User: An arginine sits on a helix at the site of interest in this target, a SnoaL-like domain-containing protein from Actinomycetes.

Target: MALTTEDRWEITETLSLLGHLADSGRADRLEEVFTPDAVYDLSAAGLGAFTGIDAIREAAGRIGAHGPVAHHLTNVVVDGEEGGVVSVLSKGLLLMADGKVESIVMADDVRRHAGGWRIARHVVTPQRAPQRLDEHSPA

Starting 69-residue minibinder: MEKLTPEELAEARAFIQAFFQTPSDEAEERDAENRRKFRELLDRFDVTHAEDDPYYLAFRLAQRILDEE

This is the structural model for those sequences.
Amino acid sequence: MALTTEDRWEITETLSLLGHLADSGRADRLEEVFTPDAVYDLSAAGLGAFTGIDAIREAAGRIGAHGPVAHHLTNVVVDGEEGGVVSVLSKGLLLMADGKVESIVMADDVRRHAGGWRIARHVVTPQRAPQRLDEHSPA
Amino acid sequence: MEKLTPEELAEARAFIQAFFQTPSDEAEERDAENRRKFRELLDRFDVTHAEDDPYYLAFRLAQRILDEE
């Protein structure tokens, strides 16, 4: 069956909440957005993958100390449900502590849990900028 | 500085992933060893590191290796 408009808003809010919790250092609340058995996959960023809410909470604390200061969710595309799982593709704009802006692509598997929507799999892929569209990059 | 071979790069990636997979209390037991290995690898890439925290070092190394790809 097709997702309702309410489902799509709730899923998007869950993804947005992840960014707020990360930015505010609220690793203690990550169970509100992740399933207990979730996978947080940073392998494409070279940091590995973390399975289960305890591992995710600990990793978020360690990486957060040295990672982005702000996560901004954009370009959210919610696909249909298959096998009880909703696939979501989105982008993140990351403000780094040194003032750089980085872009990522996020792929999420989301499912119903505890009366809401929670992320069962969160995969981050750094978005690489094309290097050579402009030979005369301003300094 | 001498570039890492593909085998050395693979070993470095595995070490970083294993480090982040290790619970913090276990990682603290190996703190001096981890810092030494990360600094050695960062020096091979000629990367300046202003801080000696192993999570900082690991994060910097991971970013640098990603740039090689």

How should I read the outcomes?

Model: Every structure and effect on binding here is a computed estimate, not a measurement. Each round edits the reference, meaning the best design so far. The starting design has no reliably modelled binding position.

User: What's the verdict on Tyr55Asp?

Model: Favourable: predicted binding improves greatly. Asp55, on the binder's third helix, lies against target Arg62 and forms a salt bridge with it. Pairing these opposite charges plausibly anchors the binder. This becomes the reference.

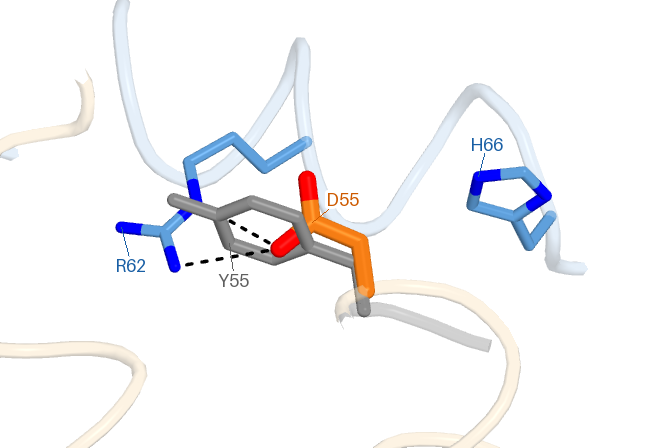
Tyr55Asp beside target Arg62 and His66, with the old side chain gray, the new one orange and target residues blue. Dashes in these pictures mark polar contacts in a single prediction; some don't hold up in repeat predictions, and the text doesn't count them.

User: Any binding benefit from Ser24Ala?

Model: None. It's a predicted liability. On the binder's second helix, alanine keeps the backbone hydrogen bond to target Glu58 and meets target Arg62, but lacks the hydroxyl that also bonds to Glu58. Binder Phe20 and Leu66 lose contacts too, so the cost may be spread out.

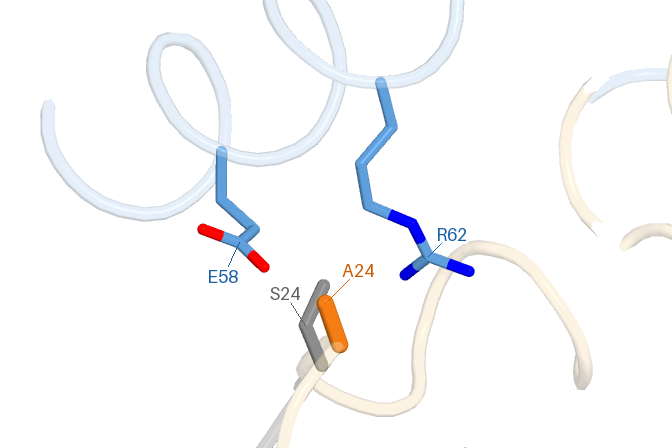
Ser24Ala with target Glu58 and Arg62.

User: Verdict on Pro23Lys with Asp53Asn?

Model: Detrimental, as modelled. Both are binder loop positions. Residue 23 only grazes the target either way, while neutral Asn53 loses aspartate's hydrogen bond to target His66. That loss may matter, but neither edit is isolated.

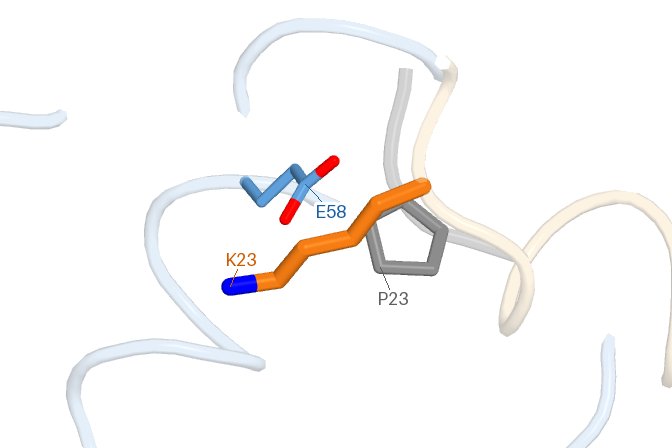
Pro23Lys near target Glu58.

User: Would Phe20Leu, Ser24Asn and Asp53Gln together hurt the binder's grip?

Model: Yes, predicted binding weakens sharply, and no dependable pose remains. In the reference, first-helix Phe20 nestles against the target's hydrophobic Leu47, Phe50 and Ile63, while Ser24 and Asp53 bond to target Glu58 and His66. Any of the three edits could be responsible.

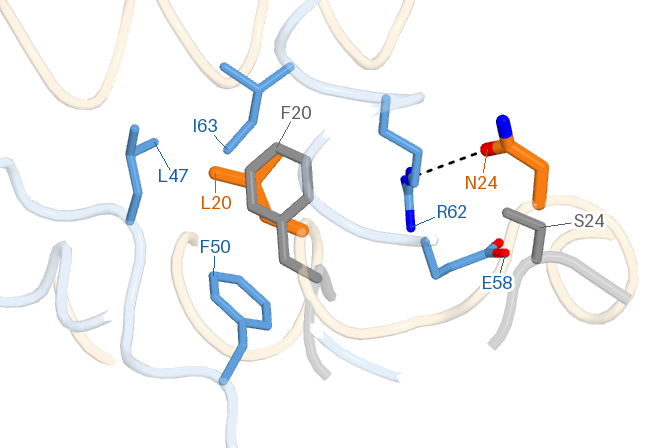
Phe20Leu and Ser24Asn among target Leu47, Phe50, Glu58, Arg62 and Ile63.

User: Does Gln17Glu with Asp55Tyr reduce how well the binder holds on?

Model: Yes, the computed hold is reduced. First-helix residue 17 keeps target Gly48 but loses Leu47. Tyr55 still touches target Arg62, without the salt bridge. Binder Phe19 also loses its backbone bond to that arginine, and binder Phe59 leaves target Ile63.

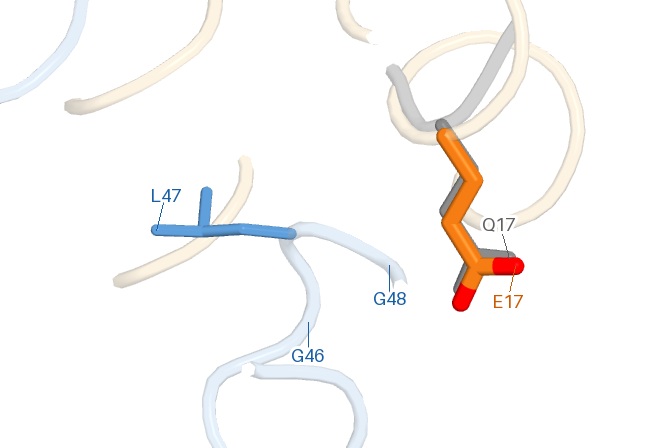
Gln17Glu beside target Gly46, Leu47 and Gly48.

User: Sort Ser24Arg with Asp53Thr: stronger binder, weaker binder, or no change.

Model: Much weaker, by prediction. The old side chains bond to target Glu58 and His66, whereas the variant cannot be placed with confidence. There are no new contacts to show which edit does the damage.

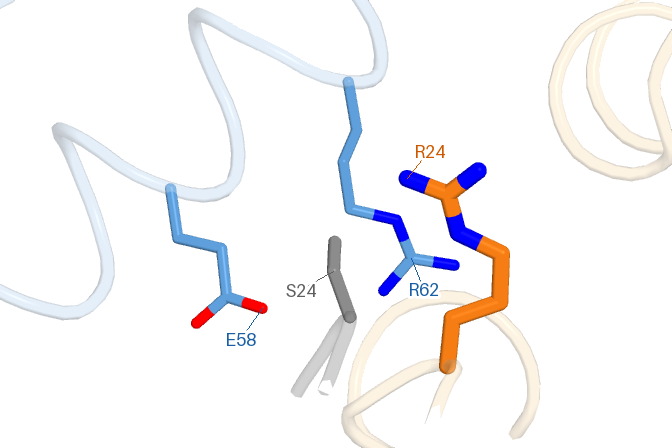
Ser24Arg with target Glu58 and Arg62.

User: What's the verdict on Gln21Phe with Tyr56Thr?

Model: Unfavourable, with far weaker predicted binding and no settled pose. Binder Gln21 touches target Phe50 and hydrogen-bonds to the backbone of target Ala49, which a phenyl ring cannot do. Binder Tyr56 rests on target His66, so replacing it may contribute too.

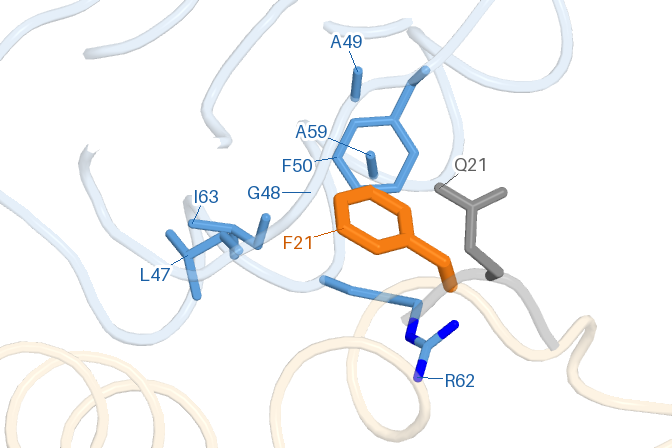
Gln21Phe, laid onto the earlier design's pose, near target Gly48, Ala49 and Phe50.

User: Any binding benefit from Tyr56Asn?

Model: None; binding is expected to weaken. This third-helix position touches target His66 with either side chain. Farther off, binder Leu66 loses target Pro126, but the local contacts don't explain the decline.

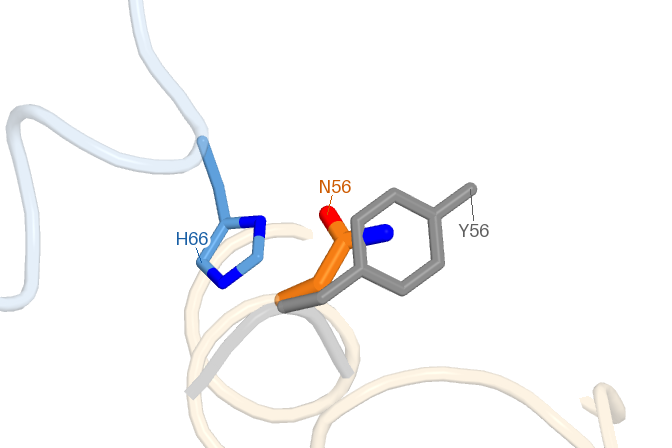
Tyr56Asn beside target His66.

User: Verdict on Ser24Pro with Phe59Tyr?

Model: About neutral in the predictions, so the reference stays. Proline trades both hydrogen bonds to target Glu58 for simple packing. On the binder's third helix, tyrosine covers target Leu47, Ile63, His66 and Gly67, as phenylalanine does. The edits could be harmless or could offset each other.

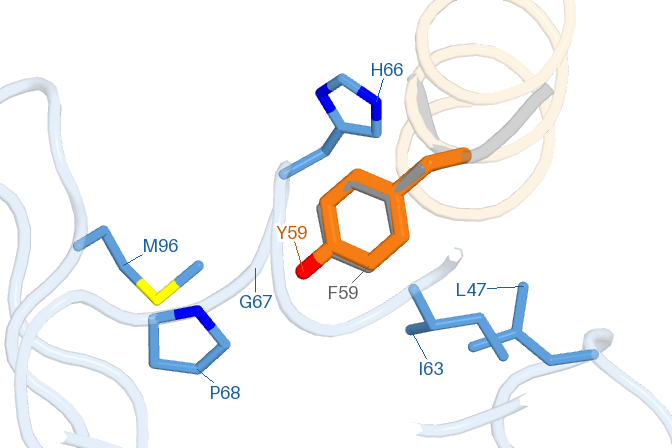
Phe59Tyr among target Leu47, Ile63, His66 and Gly67.

User: Would Glu51Ser with Glu69Tyr hurt the grip?

Model: No, it is predicted to improve it, and both edits enter the reference. Binder loop residue 51 gives up a faint touch on target His66, and terminal residue 69 has no lasting contact before or after. Binder Asp67 even nears the like-charged target Glu102. The contacts don't account for this gain.

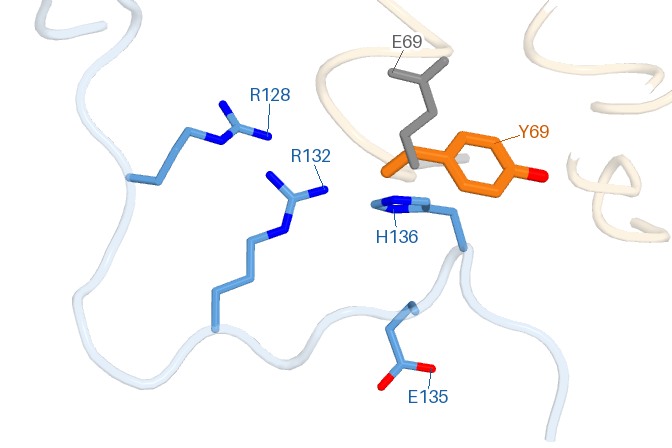
Glu69Tyr with target Arg128, Arg132, Glu135 and His136.

User: Does Tyr69Glu reduce the hold?

Model: Yes, the modelled hold is reduced. The restored glutamate brushes target Arg128, and binder Asp67 is no longer close to target Glu102. Neither explains the loss, but this lone reversal shows that tyrosine is preferred here. It stays.

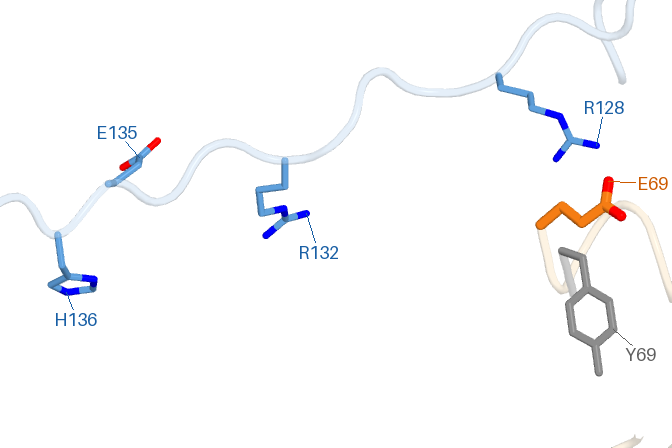
Tyr69Glu with target Arg128, Arg132, Glu135 and His136.

User: Which bin for Ser24Ala, Phe59Tyr and Gln63Met together: stronger, weaker, or no change?

Model: Stronger, as computed, and all three carry forward. Ala24 keeps only the backbone bond to target Glu58, and Tyr59 retains the old ring's partners. On the third helix, Gln63 skims target Met96, whereas Met63 settles against target Leu47. Added hydrophobic contact may outweigh the cost that Ser24Ala shows alone, though methionine's share isn't isolated.

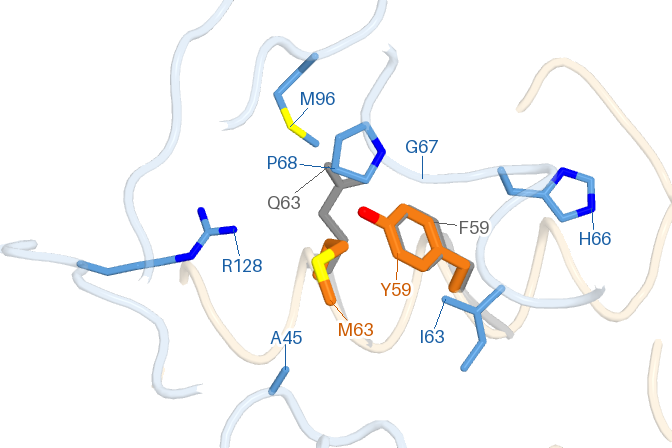
Phe59Tyr and Gln63Met near target Ala45, Ile63, His66 and Met96.

User: What's the verdict on Gln17Met with Asp55Tyr?

Model: Unfavourable, with weaker predicted binding. Met17 extends from target Gly48 to Ser43, Gly46 and Leu47, and binder Arg13 gains bonds to the target's backbone. However, Tyr55 replaces the salt bridge to target Arg62 with a hydrogen bond, and binder Phe19 loses its bond there. The extra contacts apparently fail to compensate.

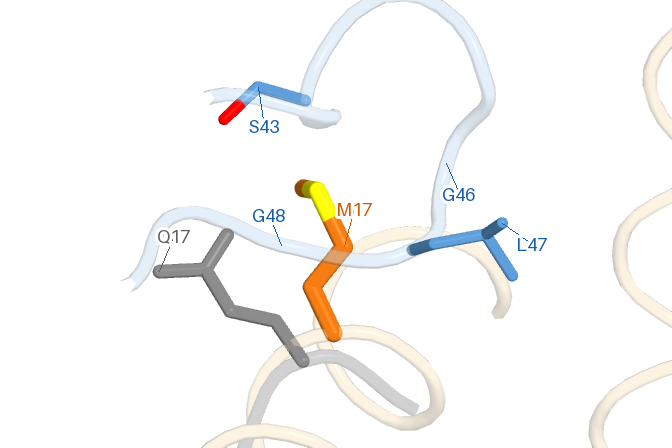
Gln17Met along target Ser43, Gly46, Leu47 and Gly48.

User: Any binding benefit from Phe20Trp?

Model: None. It's a large predicted liability. Tryptophan still meets target Leu47, Phe50 and Ile63 and now leans on target Arg62, but binder residues 19 and 20 both lose their backbone bonds to that arginine. The bulkier ring probably displaces the end of the helix.

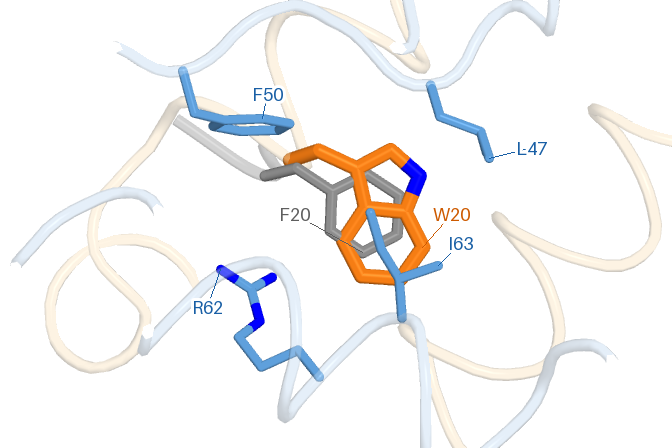
Phe20Trp among target Leu47, Phe50, Arg62 and Ile63.

User: Verdict on Asp55Tyr with Asp67Ala?

Model: Severely detrimental, by prediction, leaving no trustworthy pose. These third-helix aspartates form salt bridges with target Arg62 and Arg128, respectively. Removing both charges plausibly frees the helix at two points.

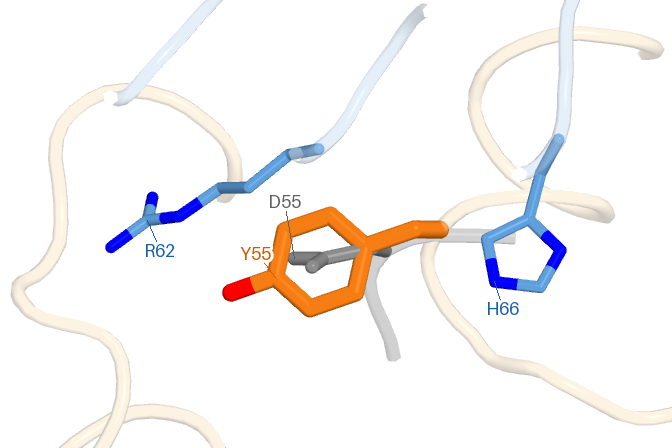
Asp55Tyr beside target Arg62 and His66.

User: Would Phe20Ile with Ala62Trp hurt the grip?

Model: Yes, modelled binding weakens greatly. Ile20 keeps target Phe50 and Ile63 but loses Leu47. Binder residue 62, already against that leucine, now also reaches target Ala45 and Ile63, while binder Tyr59 and Met63 come off the leucine. Tryptophan may crowd out its neighbours, although either edit could be costly.

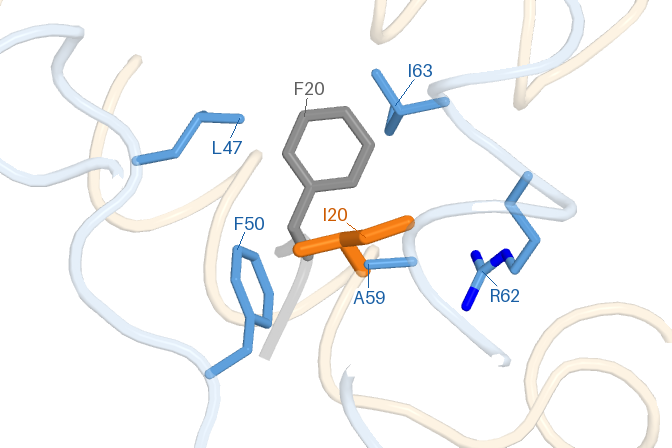
Phe20Ile among target Leu47, Phe50, Ala59, Arg62 and Ile63.

User: Does Tyr56Glu with Arg60Lys reduce the hold?

Model: No, the predicted hold becomes firmer, making this the reference. Glu56 lies against target His66 as tyrosine does, and residue 60 has no stable target contact either way. Binder Arg13 gains a bond to the backbone of target Ala44, and binder Gln17 reaches target Ser43. An acid may suit the histidine's surroundings, but the credit belongs to the pair.

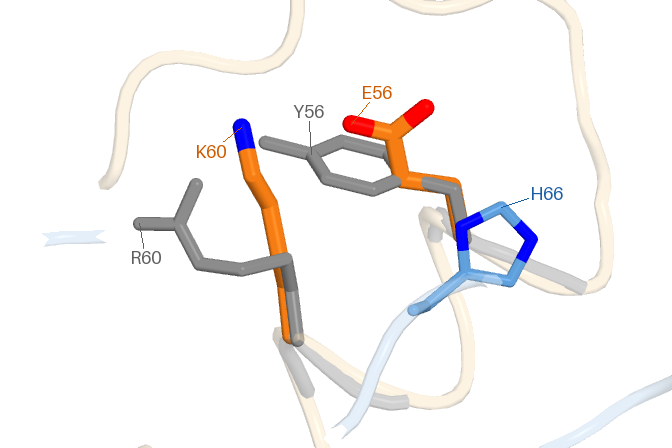
Tyr56Glu and Arg60Lys with target His66.

User: Sort Gln17Glu with Ala62Met: stronger, weaker, or no change.

Model: Much weaker, as modelled. Glu17 loses target Ser43, Gly46 and the hydrogen bond to the Gly48 backbone. Met62 presses on target Ala45 and Leu47, which alanine only grazes, while binder Phe20 loses target Phe50 and binder Tyr59 loses target Leu47. Lost bonding and crowding may both contribute.

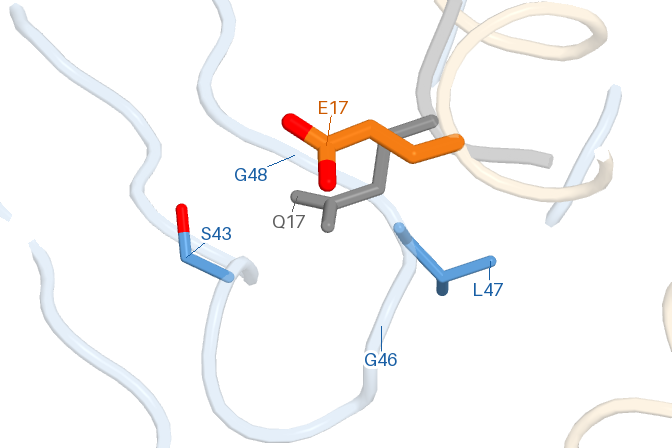
Gln17Glu along target Ser43, Gly46, Leu47 and Gly48.

User: Which design comes out best overall?

Model: The one carrying Ser24Ala, Glu51Ser, Tyr55Asp, Tyr56Glu, Phe59Tyr, Arg60Lys, Gln63Met and Glu69Tyr. It is predicted to bind far better than the start, with a confidently modelled interface.

Final design: MEKLTPEELAEARAFIQAFFQTPADEAEERDAENRRKFRELLDRFDVTHASDDPDELAYKLAMRILDEY

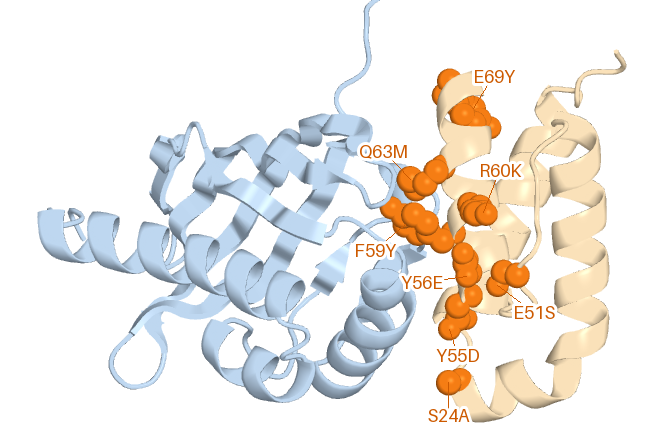
The whole final complex, target pale blue and binder pale orange, with side chains that differ from the start as orange spheres.

User: What does this target want from a binder?

Model: The predictions favour engaging target Arg62 with an aspartate at binder position 55, supported by backbone bonds from binder residues 19, 20 and 22.

They also favour well-fitted cover over target Leu47, Phe50 and Ile63: the binder supplies phenylalanine at 20, an aromatic ring at 59 and methionine at 63, keeping a small alanine at 62.

Around that patch, the binder's hydrogen-bond donors Arg13, Gln17 and Gln21 reach the target's backbone, and its acidic Asp53 and Glu56 meet target His66. Binder Leu66 rests on target Ala45, Pro126 and Arg128, and binder Tyr69 adds a backbone bond to Arg128. Several of these preferences rest only on combined edits or final contacts.

The predictions argue against removing the charge at binder position 55, and against tryptophan at 20, asparagine at 56 or glutamate at 69. Less directly, they discourage replacing Gln17 or Asp53 and adding bulk at 62. Extra contacts seem to be a poor trade when they disturb the bonds to target Arg62 or the packing around target Leu47.